Engineer: The target is Spherulin-4 from Agaricomycetes: MLFTRAVLASGIIFPLYIYPGTSCSGWTPLINAITSHPNLPFWVIINPASGPGTANSQPDANYQTCIQQLRPTANPNVKVLGYVPTGFGSRAQSAVQADITTYSQWGASFRPNGIFFDETAATSGNQALYSGYSSYAKSKISGATVTLNPGVAAPAAYYGFSDQIVTREDNYNNFSPSQYTLSTSTPASKQAVILHTTGSTLPACMVNATVRVDKIGAVYFTNDVLPNPYDIFPSYWAGLVDAVQAAAS

The starting minibinder is: MDKILLESIYSLLSYLKRMGYIKGAEVEELGEKLLRITAFPAPFVLRDISPEESVKLIADMTRAFAERFNVKVKVEIKGGNTVIVENLN

The predicted pose of the binder on its target:
Amino acid sequence: MLFTRAVLASGIIFPLYIYPGTSCSGWTPLINAITSHPNLPFWVIINPASGPGTANSQPDANYQTCIQQLRPTANPNVKVLGYVPTGFGSRAQSAVQADITTYSQWGASFRPNGIFFDETAATSGNQALYSGYSSYAKSKISGATVTLNPGVAAPAAYYGFSDQIVTREDNYNNFSPSQYTLSTSTPASKQAVILHTTGSTLPACMVNATVRVDKIGAVYFTNDVLPNPYDIFPSYWAGLVDAVQAAAS
Amino acid sequence: MDKILLESIYSLLSYLKRMGYIKGAEVEELGEKLLRITAFPAPFVLRDISPEESVKLIADMTRAFAERFNVKVKVEIKGGNTVIVENLN
């Protein structure tokens, strides 16, 4: 019997807002999880400087080295996404495009696979703007993944030009699955859920509800707290990764 | 008041609440040309900005949205927690 492992339909979205360090020690728990789960997809958001840094620059040597370790041959299912803030539509279009262009100019071995557009205002009035940002990213980065973060449910039209939408980013205690909408025009496979302030116990029932039952494409739960809820790994990190893989299987 | 401007304001307020900058907000349309936004302060020990800075952020972002959508407005902060938006068309 030939045993072939396909990529799982759900995985981890990770806001990697942690500096890697000279030995990649700041990223070791993530690198280990990626390597040890070869069929689990990861969307890893990197944010060197609230964006790529100064226009047309390369990232520092530690970023250059450590991004490569995020994409090992053992797991071909990792998308590295460059952080770009959009100010709920108010950030200058030229500044957003400059950030995208700067990421596209990074050396091939550490260039992002796509863009994470943060502070998205997913409204009817902003649809043309974000469609334009998606097209620009895809024109600058071949095969770009486009993830939008409105942190709330988005109109169906936004699914037509994006690859992934964070439909909840919230405090765990404010969240229930009823807050996202699952339909053929707003498919679970394109949705992501990011929850902070979970408390120290892995929320295994919520992993099952979002991933096993609802088939949400990507999740991240952390017991890290405001104001910077993504600056350390969850205390239950290894358990979370195992639980998401089990729920996705 | 302009519908797309209101949508952008609501998107901002949702973010501020979810990320702990405010406990909530009330948005009142006072006739066709006047909007009153009342922000309810969160315990600011959870954030690195004060309630006054949160209200200023609402006012500044509202001006930015209005400029983007070509809506001429006057934006004022009143009473330490309230933003008044007047359409000047």

Analyst: Every structure and binding outcome here is predicted by computation, not measured.

Engineer: The first trial changes binder serine 14 to tyrosine, glycine 20 to aspartate and leucine 46 to tyrosine. Ser14 grazes target Val152, Gly20 target Leu226, and Leu46 target Leu226 and Pro227. Does predicted binding drop?

Analyst: Yes, sharply. No reliable complex emerges, so the contacts offer no explanation.

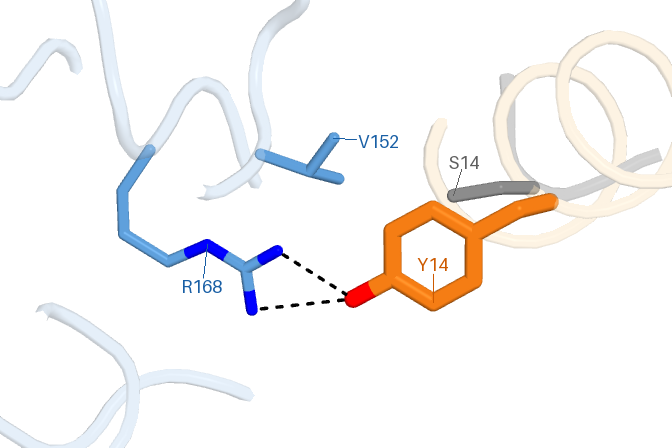
Serine 14 to tyrosine near target Val152 and Arg168, with the old side chain gray, the new orange and target residues blue. Dashes in these pictures mark polar contacts in a single prediction; the text counts only contacts that most of the models share.

Engineer: Next come leucine 46 to tryptophan, arginine 47 to isoleucine and arginine 68 to serine. Binder Arg47 hydrogen-bonds to target Pro227's backbone. Arg68, on binder helix 2, bonds to the target's Gly89 backbone and Asn126 and rests against Leu129. Is modelled attachment better?

Analyst: No, far worse. The binder's placement is uncertain, and blame can't be divided.

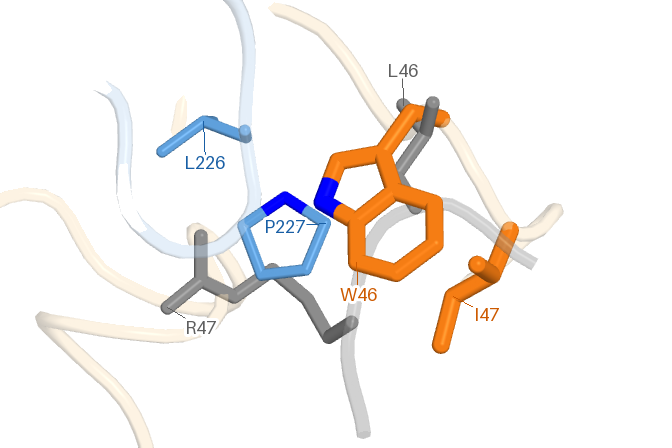
Leucine 46 to tryptophan and arginine 47 to isoleucine near target Leu226 and Pro227.

Engineer: Is the binder improved by glutamate 7 to tyrosine, methionine 61 to tyrosine and arginine 68 to tyrosine? Glu7 touches target Thr123, and Met61 target Gly87.

Analyst: It appears not; predicted binding worsens greatly, leaving no dependable contacts to interpret.

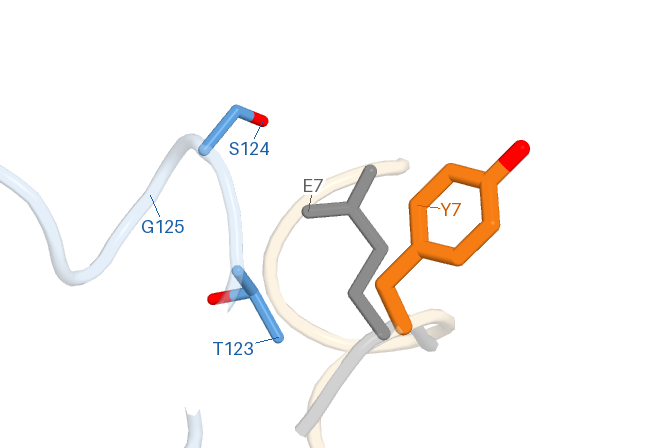
Glutamate 7 to tyrosine, overlaid on the earlier pose, near target Thr123, Ser124 and Gly125.

Engineer: Judge arginine 68 to lysine alone, beside target Gly89 and Asn126: does computed binding drop?

Analyst: Yes, steeply, with no convincing placement. Lysine keeps the charge, so arginine's reach and branched hydrogen-bonding tip probably matter here.

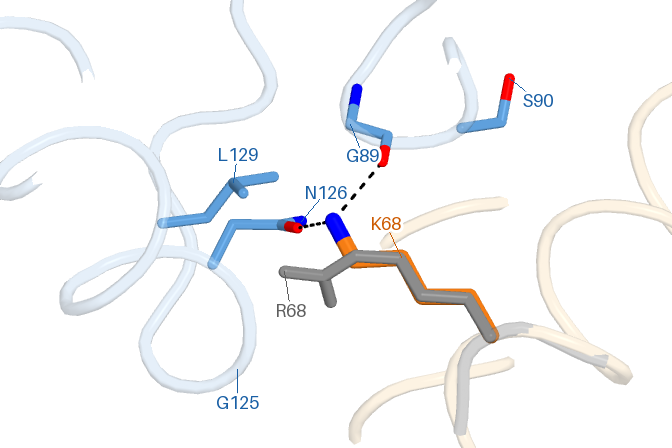
Arginine 68 to lysine near target Gly89, Asn126 and Leu129.

Engineer: Does the binder attach better after isoleucine 4 to methionine, leucine 46 to proline and arginine 47 to lysine? Ile4 lies against target Gly125, the others by target Pro227.

Analyst: No, it is predicted to attach about as before, so the start remains our template, the best so far. Binder Met4 keeps the Gly125 contact, Pro46 rests on target Pro227, and Lys47 has no lasting partner. Arg47's hydrogen bond seems dispensable in this combination.

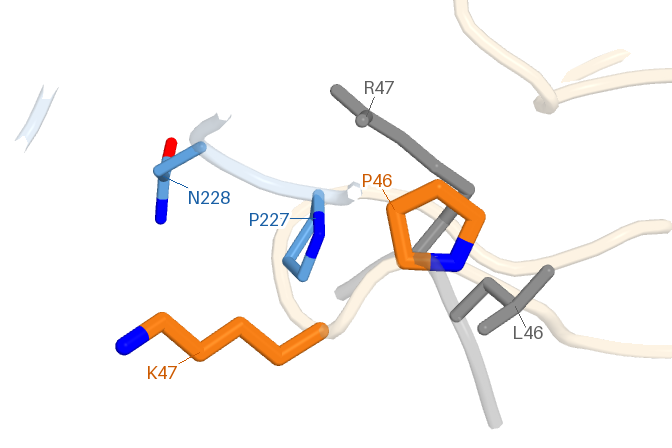
Leucine 46 to proline and arginine 47 to lysine near target Pro227 and Asn228, with the old binder overlaid on the new pose.

Engineer: Is the binder improved by aspartate 48 to proline, methionine 61 to alanine and arginine 68 to asparagine? Unlike the other two, its loop residue Asp48 makes no consistent target contact.

Analyst: It appears not; modelled binding is far weaker, and the complex is uncertain. Losing binder Arg68 could be enough.

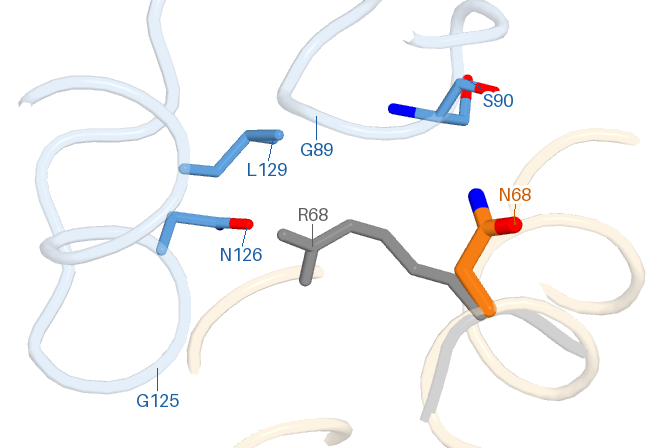
Arginine 68 to asparagine, overlaid on the earlier pose, near target Gly89 and Asn126.

Engineer: Judge alanine 64 to histidine with arginine 68 to tyrosine. Binder Ala64 just brushes target Ser90. Does predicted binding drop?

Analyst: Yes, heavily, with no trustworthy placement. Removing the arginine again obscures whatever histidine does.

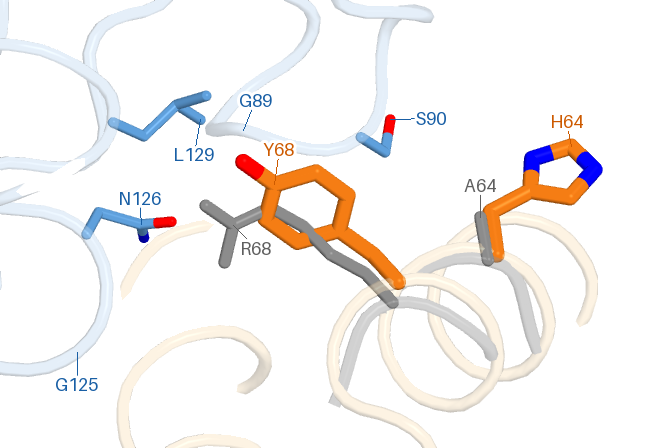
Arginine 68 to tyrosine and alanine 64 to histidine, overlaid on the earlier pose, near target Ser90 and Asn126.

Engineer: Ser11, on binder helix 1, touches target Ala121. Is attachment better after serine 11 to glutamine?

Analyst: Yes, far better in the prediction, and this becomes the template. Gln11 nestles against target Phe88, Ala121, Ala122 and Thr123, and hydrogen-bonds to the backbone of Thr120 and Ala122. Its longer side chain probably brings an amide to loop backbone that serine can't reach.

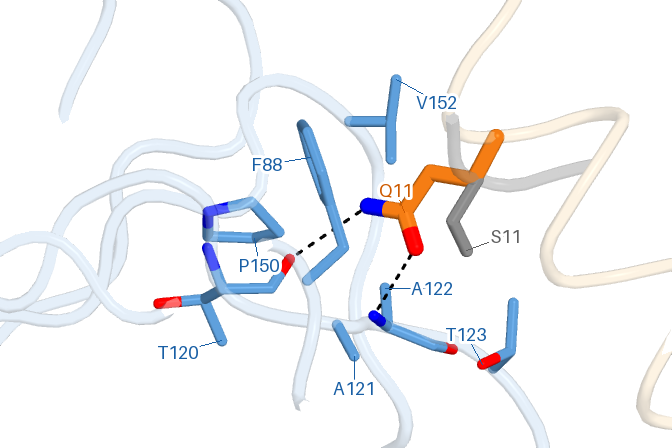
Serine 11 to glutamine near target Phe88 and Thr120 through Thr123.

Engineer: Is that template improved by glutamine 11 to methionine, tyrosine 15 to tryptophan and arginine 18 to leucine? Binder Tyr15 leans on target Phe88, while Arg18 bonds to target Glu169's backbone and contacts Asp170 and His196.

Analyst: It appears not; expected binding worsens greatly, without a credible complex. Methionine and leucine can't make the old side-chain hydrogen bonds, a plausible cause, though no mutation is isolated.

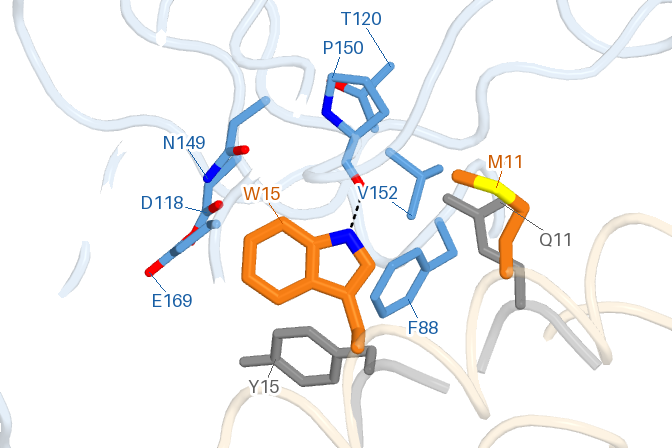
Glutamine 11 to methionine and tyrosine 15 to tryptophan near target Phe88, Thr120 and Glu169.

Engineer: Judge isoleucine 4 to aspartate, serine 14 to aspartate and aspartate 48 to proline. Binder Ile4 now touches target Ser124, Ser14 skims target Val152, and Asp48 has no regular partner. Does predicted binding drop?

Analyst: No, it climbs, and all three join the template. The new aspartates hardly reach the target, but binder Pro48 settles against target Pro227 and binder Phe69 against target Gly125. That packing may outweigh lost hydrogen bonds to target Ser124 and His196, though no single mutation can be credited.

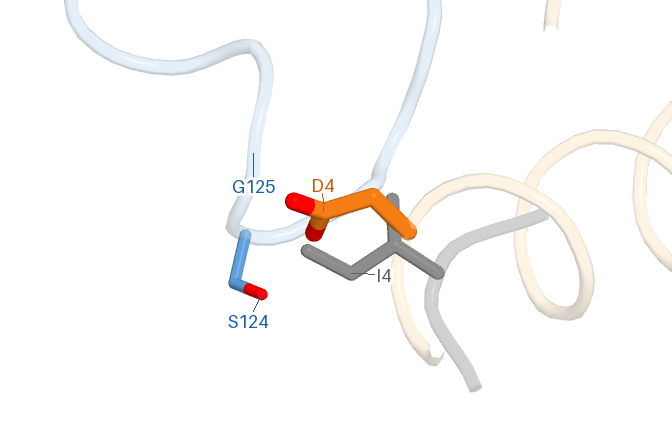
Isoleucine 4 to aspartate near target Ser124 and Gly125.

Engineer: Is attachment better after arginine 18 to threonine, valine 45 to isoleucine and alanine 64 to serine? Binder Arg18 meets target Gly151, Glu169 and Asp170; Val45 grazes target Leu226 and Pro227, and Ala64 target Ser90.

Analyst: No, it is predicted to be much poorer. Binder Thr18 keeps only target Asp170, Ile45 loses touch, and Ser64 stays marginal. Binder Asp14 gains a salt bridge to target Arg168, which apparently can't offset losses such as the Glu169 backbone bond.

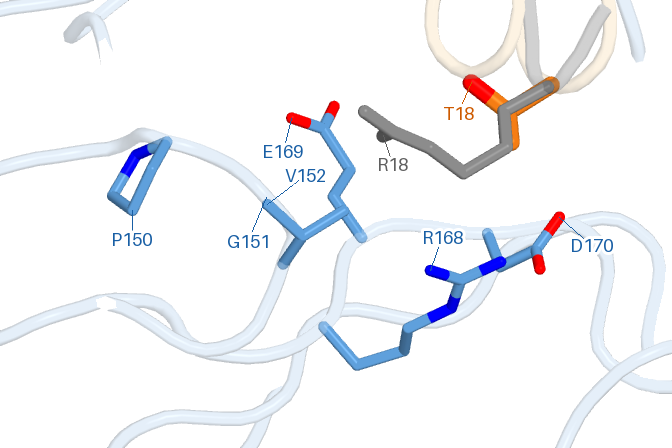
Arginine 18 to threonine near target Gly151, Arg168, Glu169 and Asp170.

Engineer: Is the binder improved by leucine 46 to glutamate and arginine 68 to asparagine? In this template, Leu46 rests on target Leu226, and Arg68 bonds to the target's Gly125 backbone and Asn126.

Analyst: It appears not; computed binding worsens. Binder Glu46 holds no contact, and Asn68 bonds to target Gly89's backbone instead. Lost hydrophobic packing and shorter reach may each contribute.

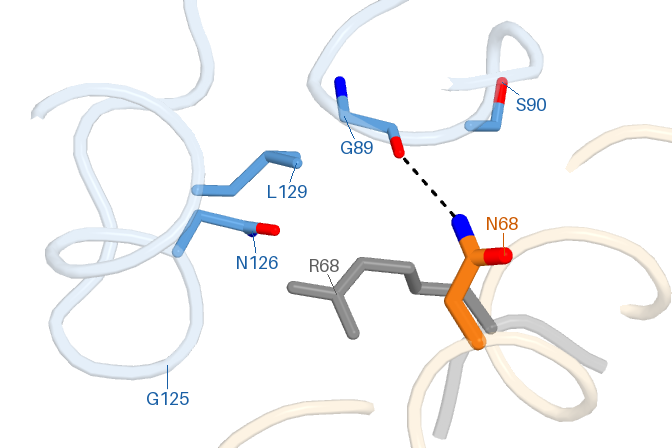
Arginine 68 to asparagine near target Gly89, Gly125 and Asn126.

Engineer: Judge glutamine 11 to isoleucine with arginine 18 to glutamate. Binder Gln11 bonds to the target's backbone at Thr120 and Ala122, and binder Arg18 does so at Glu169. Does predicted binding drop?

Analyst: Yes, sharply, with no reliable placement. Isoleucine lacks the amide, and glutamate may be repelled by target Glu169 and Asp170; either could be responsible.

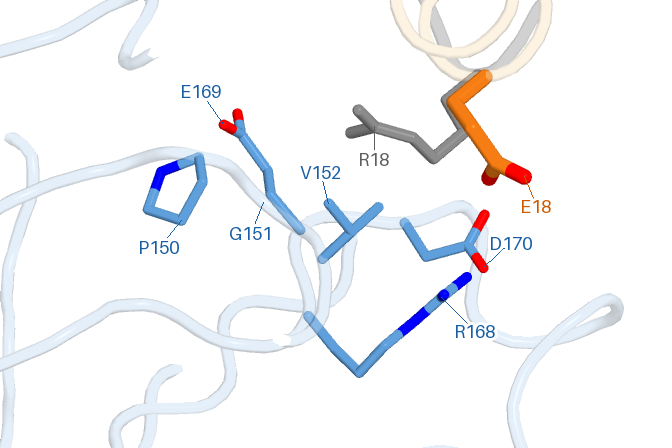
Arginine 18 to glutamate near target Arg168, Glu169 and Asp170.

Engineer: Is attachment better after phenylalanine 44 to alanine and valine 45 to glutamate? In this binder loop, Phe44 has no persistent target contact and Val45 skims target Leu226 and Pro227.

Analyst: Yes, it is predicted to attach better, and both mutations enter the template. Ala44 and Glu45 engage the target no more than their predecessors, so the contacts don't explain the gain.

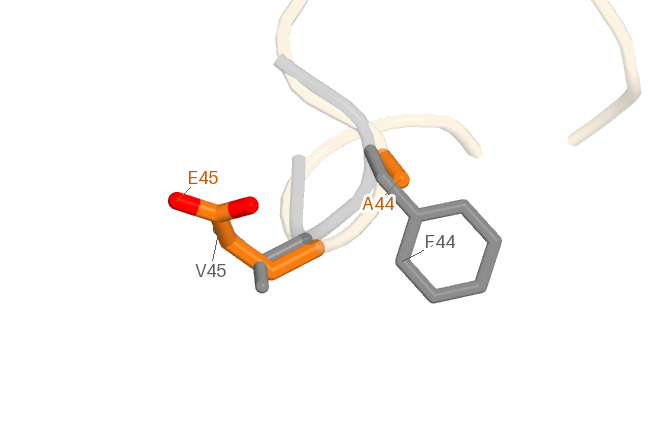
Valine 45 to glutamate and phenylalanine 44 to alanine, with no target residue close enough to draw.

Engineer: Is the binder improved by glycine 20 to phenylalanine and leucine 46 to glutamine? Binder Gly20 brushes target Leu226, and binder Leu46 lies against it.

Analyst: It appears not; predicted binding worsens. Binder Phe20 and Met19 now rest on target Leu226, but binder Gln46 lets go and Met61 leaves target Gly87. The new packing seemingly fails to compensate.

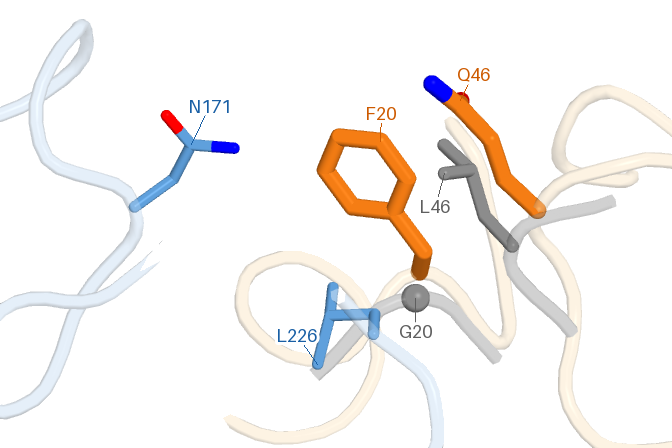
Glycine 20 to phenylalanine and leucine 46 to glutamine near target Asn171 and Leu226.

Engineer: Judge arginine 18 to asparagine with arginine 68 to isoleucine, which sit by target Glu169 and Asn126 respectively. Does computed binding drop?

Analyst: Yes, greatly. Binder Asn18 keeps the Glu169 backbone bond, but Ile68 merely touches target Gly89 and Ser90, and binder Glu7, Pro48 and Met61 lose their packing. Losing Arg68's hydrogen bonds probably contributes.

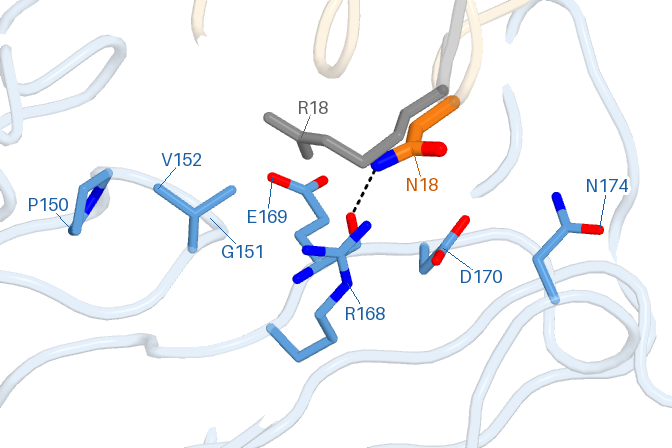
Arginine 18 to asparagine near target Gly151, Glu169 and Asp170.

Engineer: Which design ranks best, and what does this target want?

Analyst: The best, predicted to bind far better than the start, carries Asp4, Gln11, Asp14, Ala44, Glu45 and Pro48: MDKDLLESIYQLLDYLKRMGYIKGAEVEELGEKLLRITAFPAPAELRPISPEESVKLIADMTRAFAERFNVKVKVEIKGGNTVIVENLN

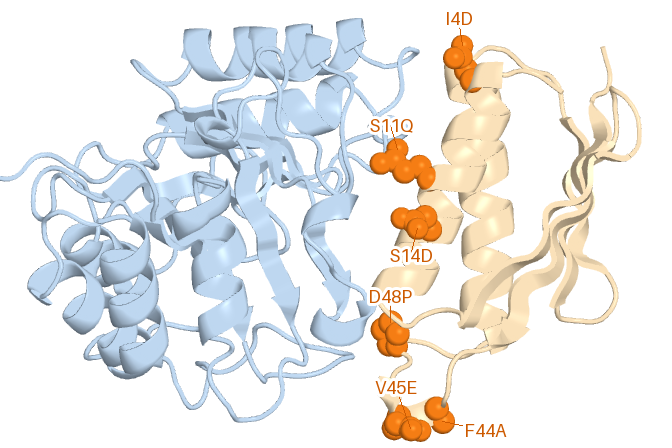
The final complex, target pale blue and binder pale orange, with side chains that differ from the start as orange spheres.

Analyst: The predictions favor long polar binder side chains that reach the target's backbone: glutamine at 11 for Thr120 and Ala122, arginine at 68 for Gly125 and neighboring Asn126, and probably arginine at 18 for Glu169. Around them, nonpolar and aromatic groups supply packing: binder Leu12, Tyr15 and Phe65 on target Phe88, Met61 on target Gly87, Phe69 on target Gly125, and Leu46 and Pro48 on target Leu226 and Pro227. The predictions disfavor replacing Arg68, even with lysine. Less certainly, since these mutations come only in combinations, they disfavor replacing Arg18, nonpolar residues at 11, and glutamate or glutamine at 46.